Q: How does a small protein grip a surface crowded with lysines and arginines, whose long, flexible, positively charged side chains surround a few tyrosines and stretches of exposed backbone? That is the problem posed by this site on large ribosomal subunit protein eL22.

The target is: MAPVKKLATKGGKKKKQVLKFTLDCTHPVEDGIMDAANFEQFLQERIKVNGKAGNLGGGVVTIERSKSKITVTSEVPFSKRYLKYLTKKYLKKNNLRDWLRVVANSKESYELRYFQINQDEEEEEDED

The starting 82-residue minibinder is: GEESEEELQLLFNQMMDLVAEVVEEIEEVTGDDDDDEIDVDQLFKKYLKVDPKNRKKIEEKMKKLEELKEKYKALKAAKKNQ

A: The binder lays its first helix across the site and follows it with an acidic loop. Each step alters the template, meaning the best design so far. However plausible, the structures and binding effects described here are predictions, not measurements.

Q: Binder loop residue E37 forms salt bridges with target R46 and K48. What does E37->Y do?

A: It ranks far worse, and no reliable binding pose emerges. Tyrosine is neutral, so the likely cost is the lost charge pairing.

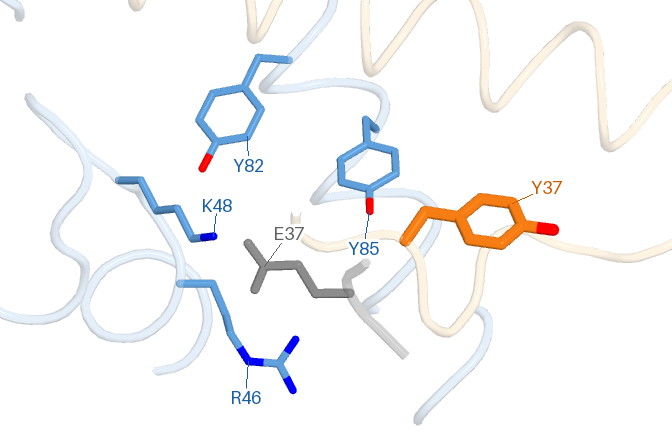
E37->Y is laid onto the template's pose, with the old side chain gray, the new one orange, and target R46, K48, Y82 and Y85 blue. Each close-up shows one of several predicted models, with close polar atoms joined by dashes; a bond that most other predictions lack is treated as absent in the text.

Q: In the same loop, D35 rests against target K92 and K93. How does D35->N fare?

A: It is predicted to be very harmful, leaving the binder's placement uncertain. Asparagine keeps roughly the shape of aspartate, which suggests that the negative charge matters beside these lysines.

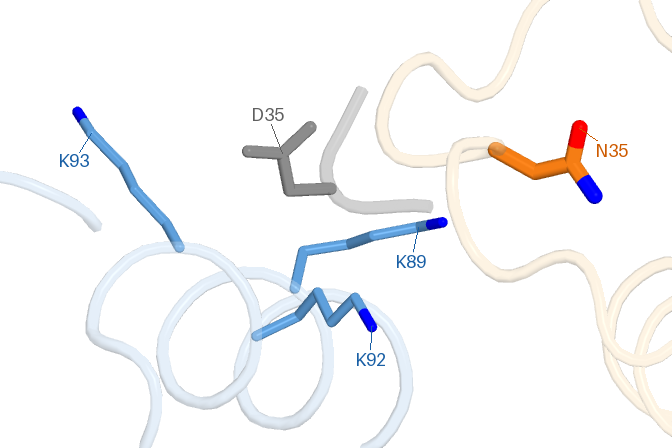
D35->N is overlaid on the template's pose near target K89, K92 and K93.

Q: Its neighbor D36 hydrogen-bonds to target K89 through its backbone. What about D36->E?

A: The modelled interface improves, and this becomes the template. E36 makes the same backbone bond, so the contacts do not explain the gain.

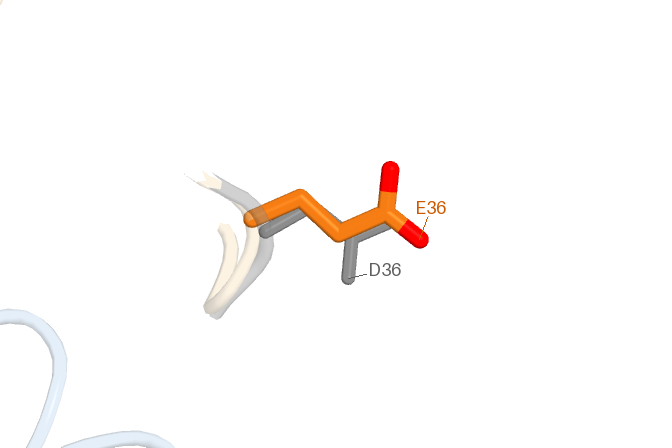
D36->E is shown with no target residue close enough to draw.

Q: Binder loop residue D33 lies against target K92 and forms a salt bridge with it. What follows from D33->E?

A: It ranks better and is carried forward. E33 still touches K92 but now meets target R97 and pairs with that charge instead. Binder E36 gains a salt bridge to target K93, while target K89 loses its bond to the E36 backbone and a salt bridge with binder D34. The longer acid probably lets the loop settle differently among the basic side chains.

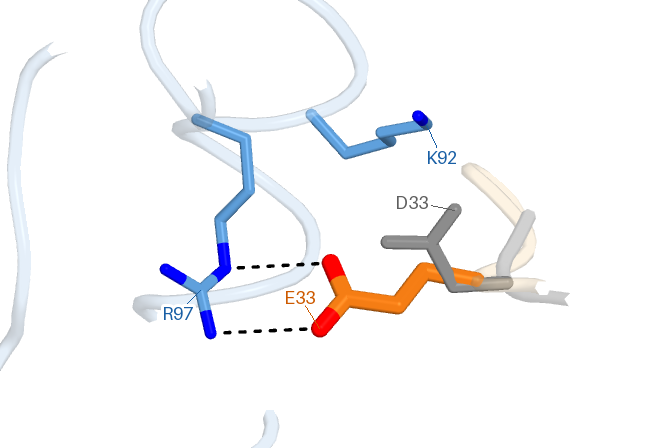
D33->E appears with target K92 and R97.

Q: In the binder's first helix, A20 sits against target R81 and Y85. What happens with A20->D?

A: The change is computed to be strongly unfavorable, with no dependable pose. Despite the nearby arginine, this spot probably has too little room for a larger, polar group.

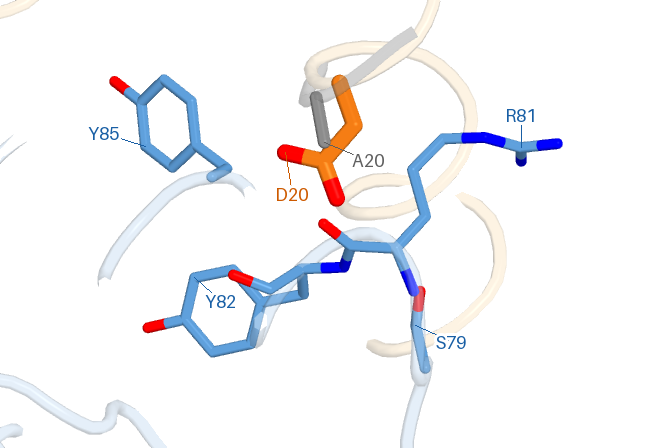
A20->D is placed on the template's pose beside target S79, R81, Y82 and Y85.

Q: In the current template, binder E37 touches target R46, Y85 and L86, with a salt bridge to R46. What does E37->Y do in this setting?

A: The modelled interface deteriorates sharply. Y37 lies against target K48 and L86, but the R46 bridge is gone, as is the one from binder E36 to target K93. The ring's packing apparently cannot replace those charge pairs.

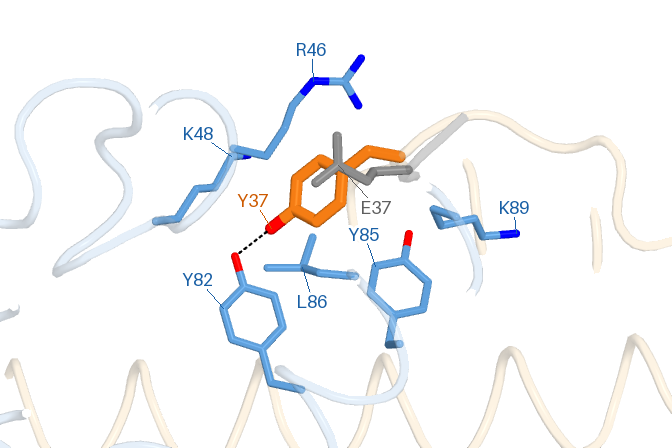
E37->Y is shown among target R46, K48, Y82, Y85, L86 and K89.

Q: And E37->W, replacing that same partner of target R46?

A: It also ranks far worse. Tryptophan only grazes target Y85, and binder E36 again loses target K93. Removing this acid seems to disturb the neighboring loop as well.

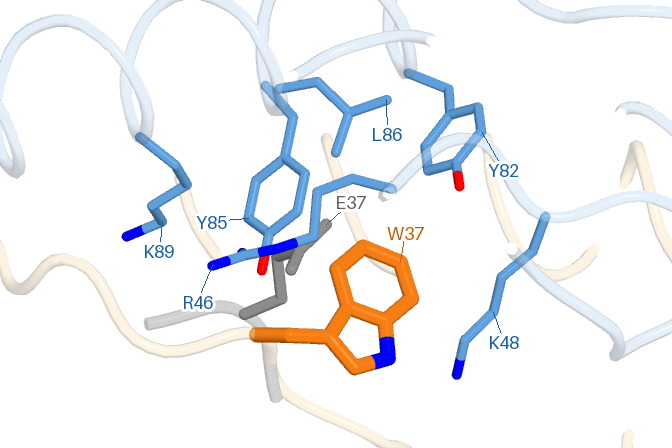
E37->W is shown among target R46, K48, Y82, Y85, L86 and K89.

Q: Y72, in the binder's third helix, just brushes target N50 and G51 in this template. How does Y72->H do?

A: It is predicted to be very harmful, even though H72 hydrogen-bonds to N50. The contacts offer no clear explanation, though the smaller, more polar ring may cover this target loop less well.

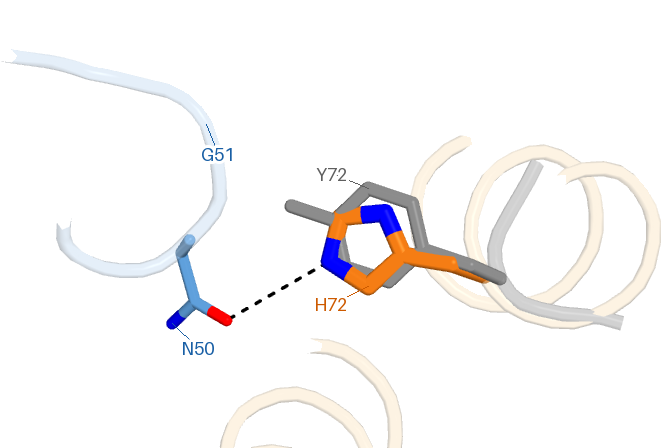
Y72->H appears beside target N50 and G51.

Q: Back at binder A20, against target R81 and Y85, what does A20->Q give?

A: A design that ranks far worse and cannot be placed with confidence. Glutamine is neutral, so charge alone cannot account for both results here. A need for a small, nonpolar side chain would fit both.

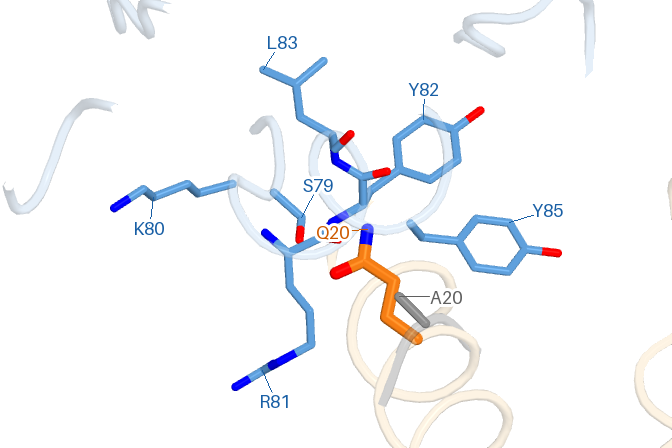
A20->Q is laid onto the template's pose near target residues including R81, Y82 and Y85.

Q: One helical turn away, binder M16 leans on target Y82. What is the effect of M16->G?

A: It is computed to be highly unfavorable, and no convincing complex forms. Glycine removes the side chain that covered the ring and also tends to destabilize helices, so either effect could contribute.

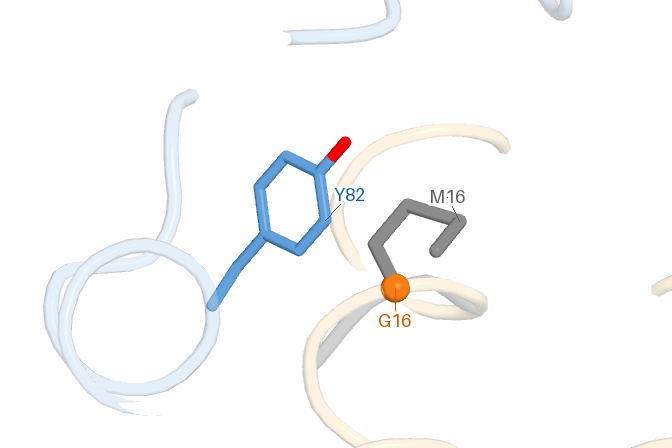
M16->G is overlaid on the template's pose beside target Y82.

Q: F12, also in the binder's first helix, lies along target K48, V49, N50 and G51. What about F12->Q?

A: The modelled interface deteriorates greatly. Of those partners, Q12 keeps only N50. Binder E37 gains a hydrogen bond to target Y82, but binder E33 and E37 lose their packing with target R97 and R46, respectively, and binder E36 loses its bridge to target K93. The broad phenyl ring probably helps seat the whole binder.

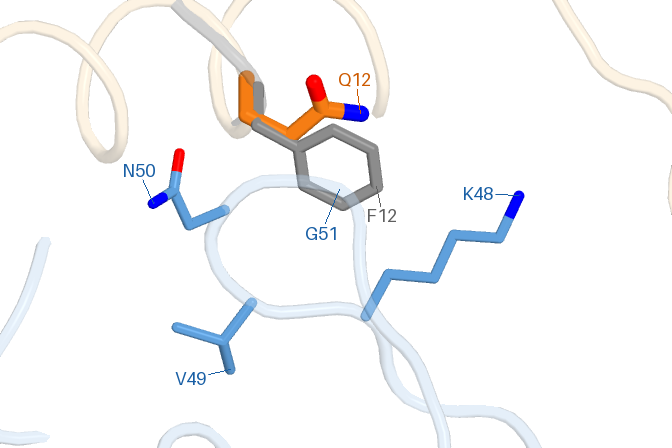
F12->Q is shown with target K48, V49, N50 and G51.

Q: The next step combines D32->E in the binder's loop with E60->K in its third helix. Neither original residue has a steady target contact. How does the pair rank?

A: It ranks better, and both changes enter the template. Neither new residue touches the target consistently, though binder E27 gains a salt bridge to target K88. The benefit may be indirect, and it cannot be assigned to either change alone.

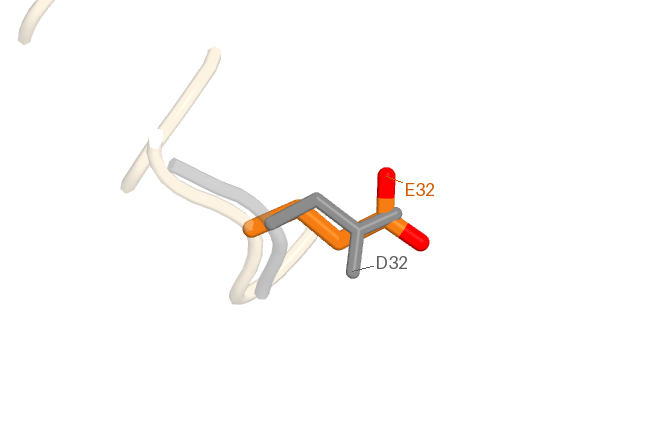
D32->E is shown with no target residue near enough to draw.

Q: Binder Y72 now hydrogen-bonds to the backbone of target N50. What does Y72->W do?

A: It is predicted to be harmless, ranking about the same, and the template keeps tyrosine. W72 hydrogen-bonds to N50 and rests on target N50 and G51. Taken with histidine, this suggests that a large aromatic side chain matters more than a hydrogen bond alone.

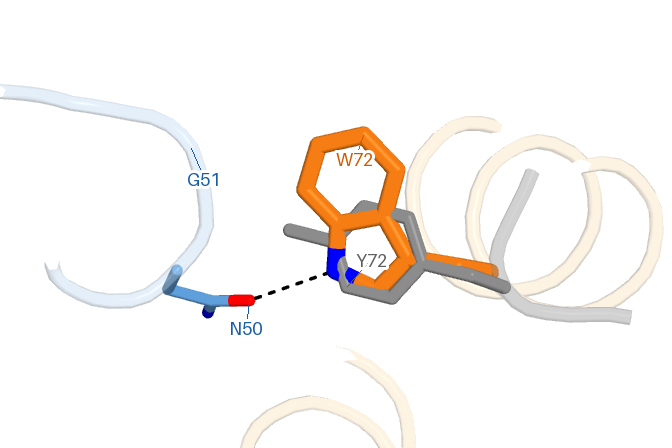
Y72->W appears beside target N50 and G51.

Q: V23, in the binder's first helix, contacts target Y85. How does V23->W fare?

A: It ranks far worse, with no trustworthy pose. The bulky indole probably cannot fit where valine meets the tyrosine.

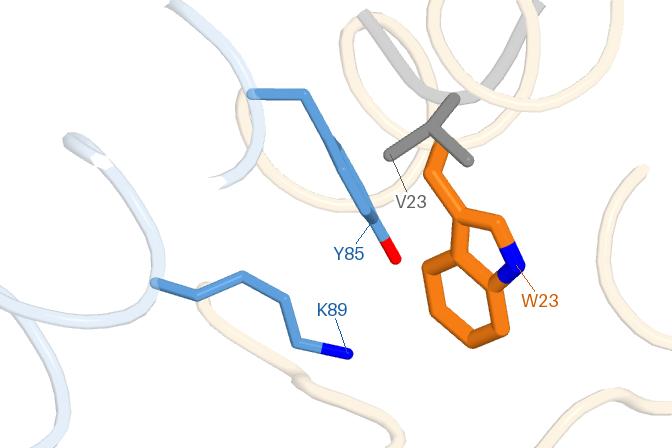
V23->W is placed on the template's pose near target Y85 and K89.

Q: Binder E21, in the first helix, touches and forms a salt bridge with target R81. Binder E37 pairs with target R46 and touches Y85 and L86. What happens with E21->V and E37->P together?

A: The combination is computed to be strongly unfavorable. V21 still touches R81, and P37 nestles among target F42, R46, Y85, L86 and K89, but neither can form a salt bridge. Other binder acids rearrange: D17 settles against target R81, E36 pairs with target R46, E24 moves from target K84 to K88, and E27 loses K88. The lost charges plausibly outweigh the added packing, although this step does not separate the two changes.

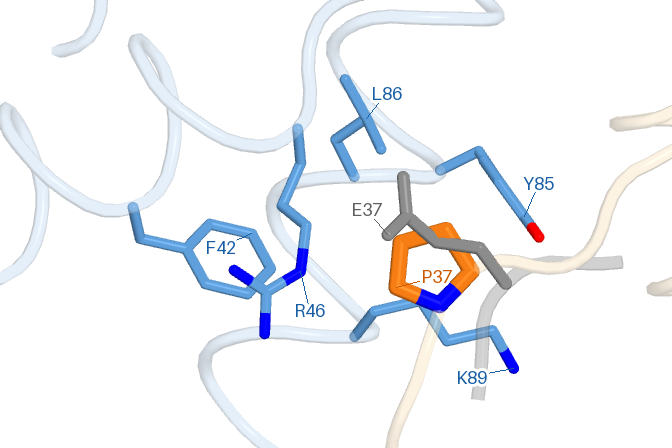
E37->P is shown among target F42, R46, Y85, L86 and K89.

Q: Near the start of the binder's first helix, E3 lies against target K10 in a salt bridge. What about E3->V?

A: The ranking is essentially unchanged, so E3 stays. V3 has no lasting target contact, while binder Y72 gains a hydrogen bond to target N50. A salt bridge at the edge of the interface may be worth little, since water competes for both charges.

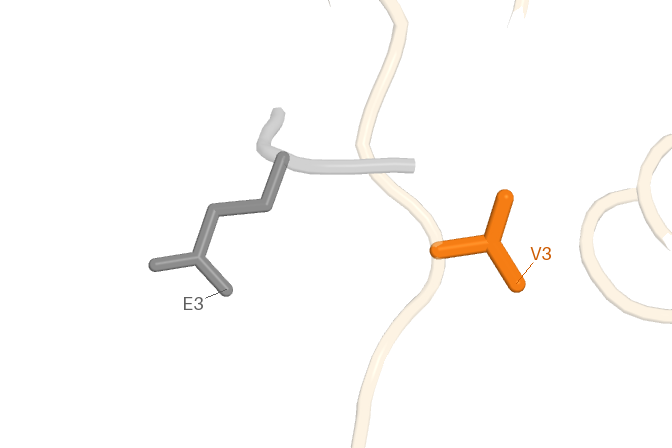
E3->V is shown with the old binder laid onto the new pose and no target residue close enough to draw.

Q: Next door, binder E2 has no regular partner on the target. What does E2->L do?

A: It is computed to be neutral and is not carried forward. Leucine finds no steady contact either, so this position probably contributes little.

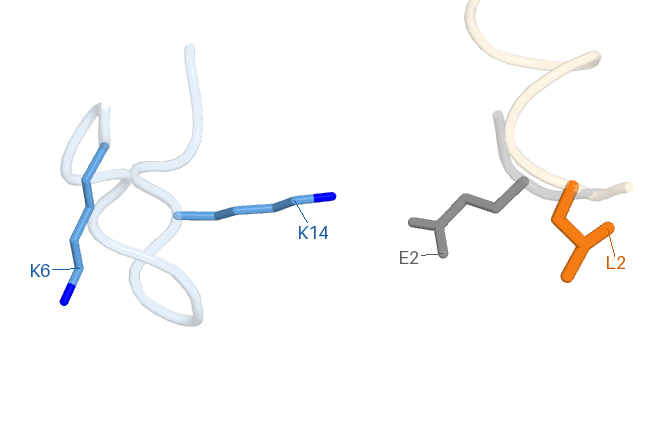
E2->L appears with target K6 and K14.

Q: Returning to binder F12, spread along target K48 through G51, what is the result of F12->R?

A: It is predicted to be very harmful. R12 touches and hydrogen-bonds to target N50 but gives up the rest of that loop. Binder E5 loses its hydrogen bond to N50, and binder E27 and E36 lose their bridges to target K88 and K93. As with glutamine, a flexible polar chain seems a poor substitute for a flat, nonpolar ring.

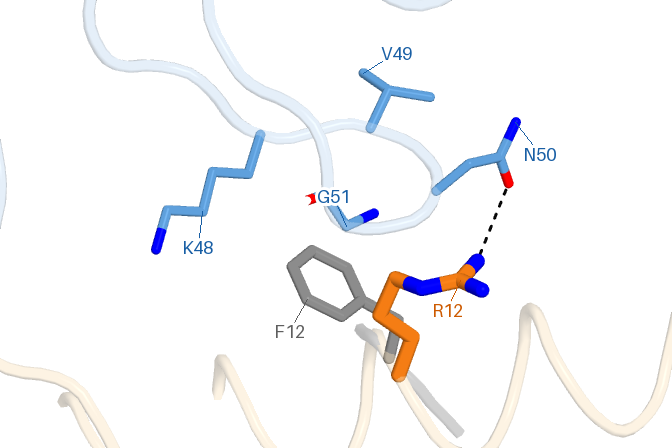
F12->R is shown with target K48, V49, N50 and G51.

Q: Which design ranks best overall?

A: The one carrying D32->E, D33->E, D36->E and E60->K. It ranks far better than the start, and its interface is predicted with confidence.

Its sequence is: GEESEEELQLLFNQMMDLVAEVVEEIEEVTGEEDDEEIDVDQLFKKYLKVDPKNRKKIEKKMKKLEELKEKYKALKAAKKNQ

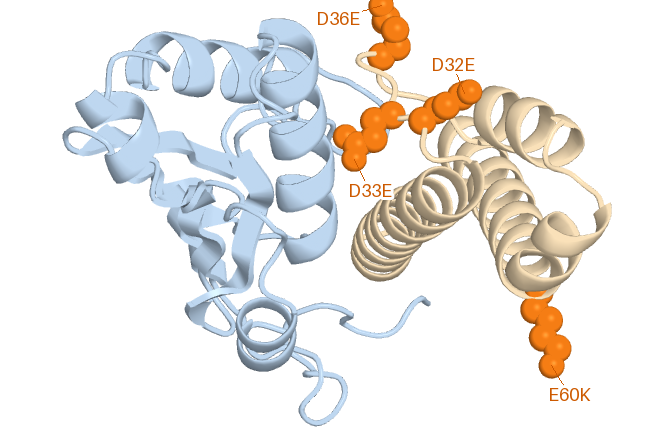
The whole final complex shows the target in pale blue and the binder in pale orange, with side chains that differ from the start as orange spheres.

Q: What does this target want from a binder?

A: The predictions favor a closely fitted helix with an acidic loop beside it. On the binder's helix, that means an aromatic F12 along target K48 through G51, a substantial nonpolar M16 on target Y82, and a small A20 and compact V23 against target Y85. Binder N13 and D17 hydrogen-bond to target S79, though no step tests them. At binder position 72, tyrosine or tryptophan suits target N50.

In the binder's loop, the predictions favor negative charge at D35, beside target K92 and K93, and at E37, facing target R46. Glutamate ranks above aspartate at binder positions 33 and 36, which end up paired with target R97 and K93. Binder positions 2 and 3 appear tolerant.

They disfavor neutralizing binder D35 or E37, crowding positions 20 and 23, stripping the side chain from position 16, putting histidine at 72, or trading the ring at 12 for a polar chain. Even on so basic a surface, an added acid can be predicted to harm binding when it displaces a small residue from a close contact.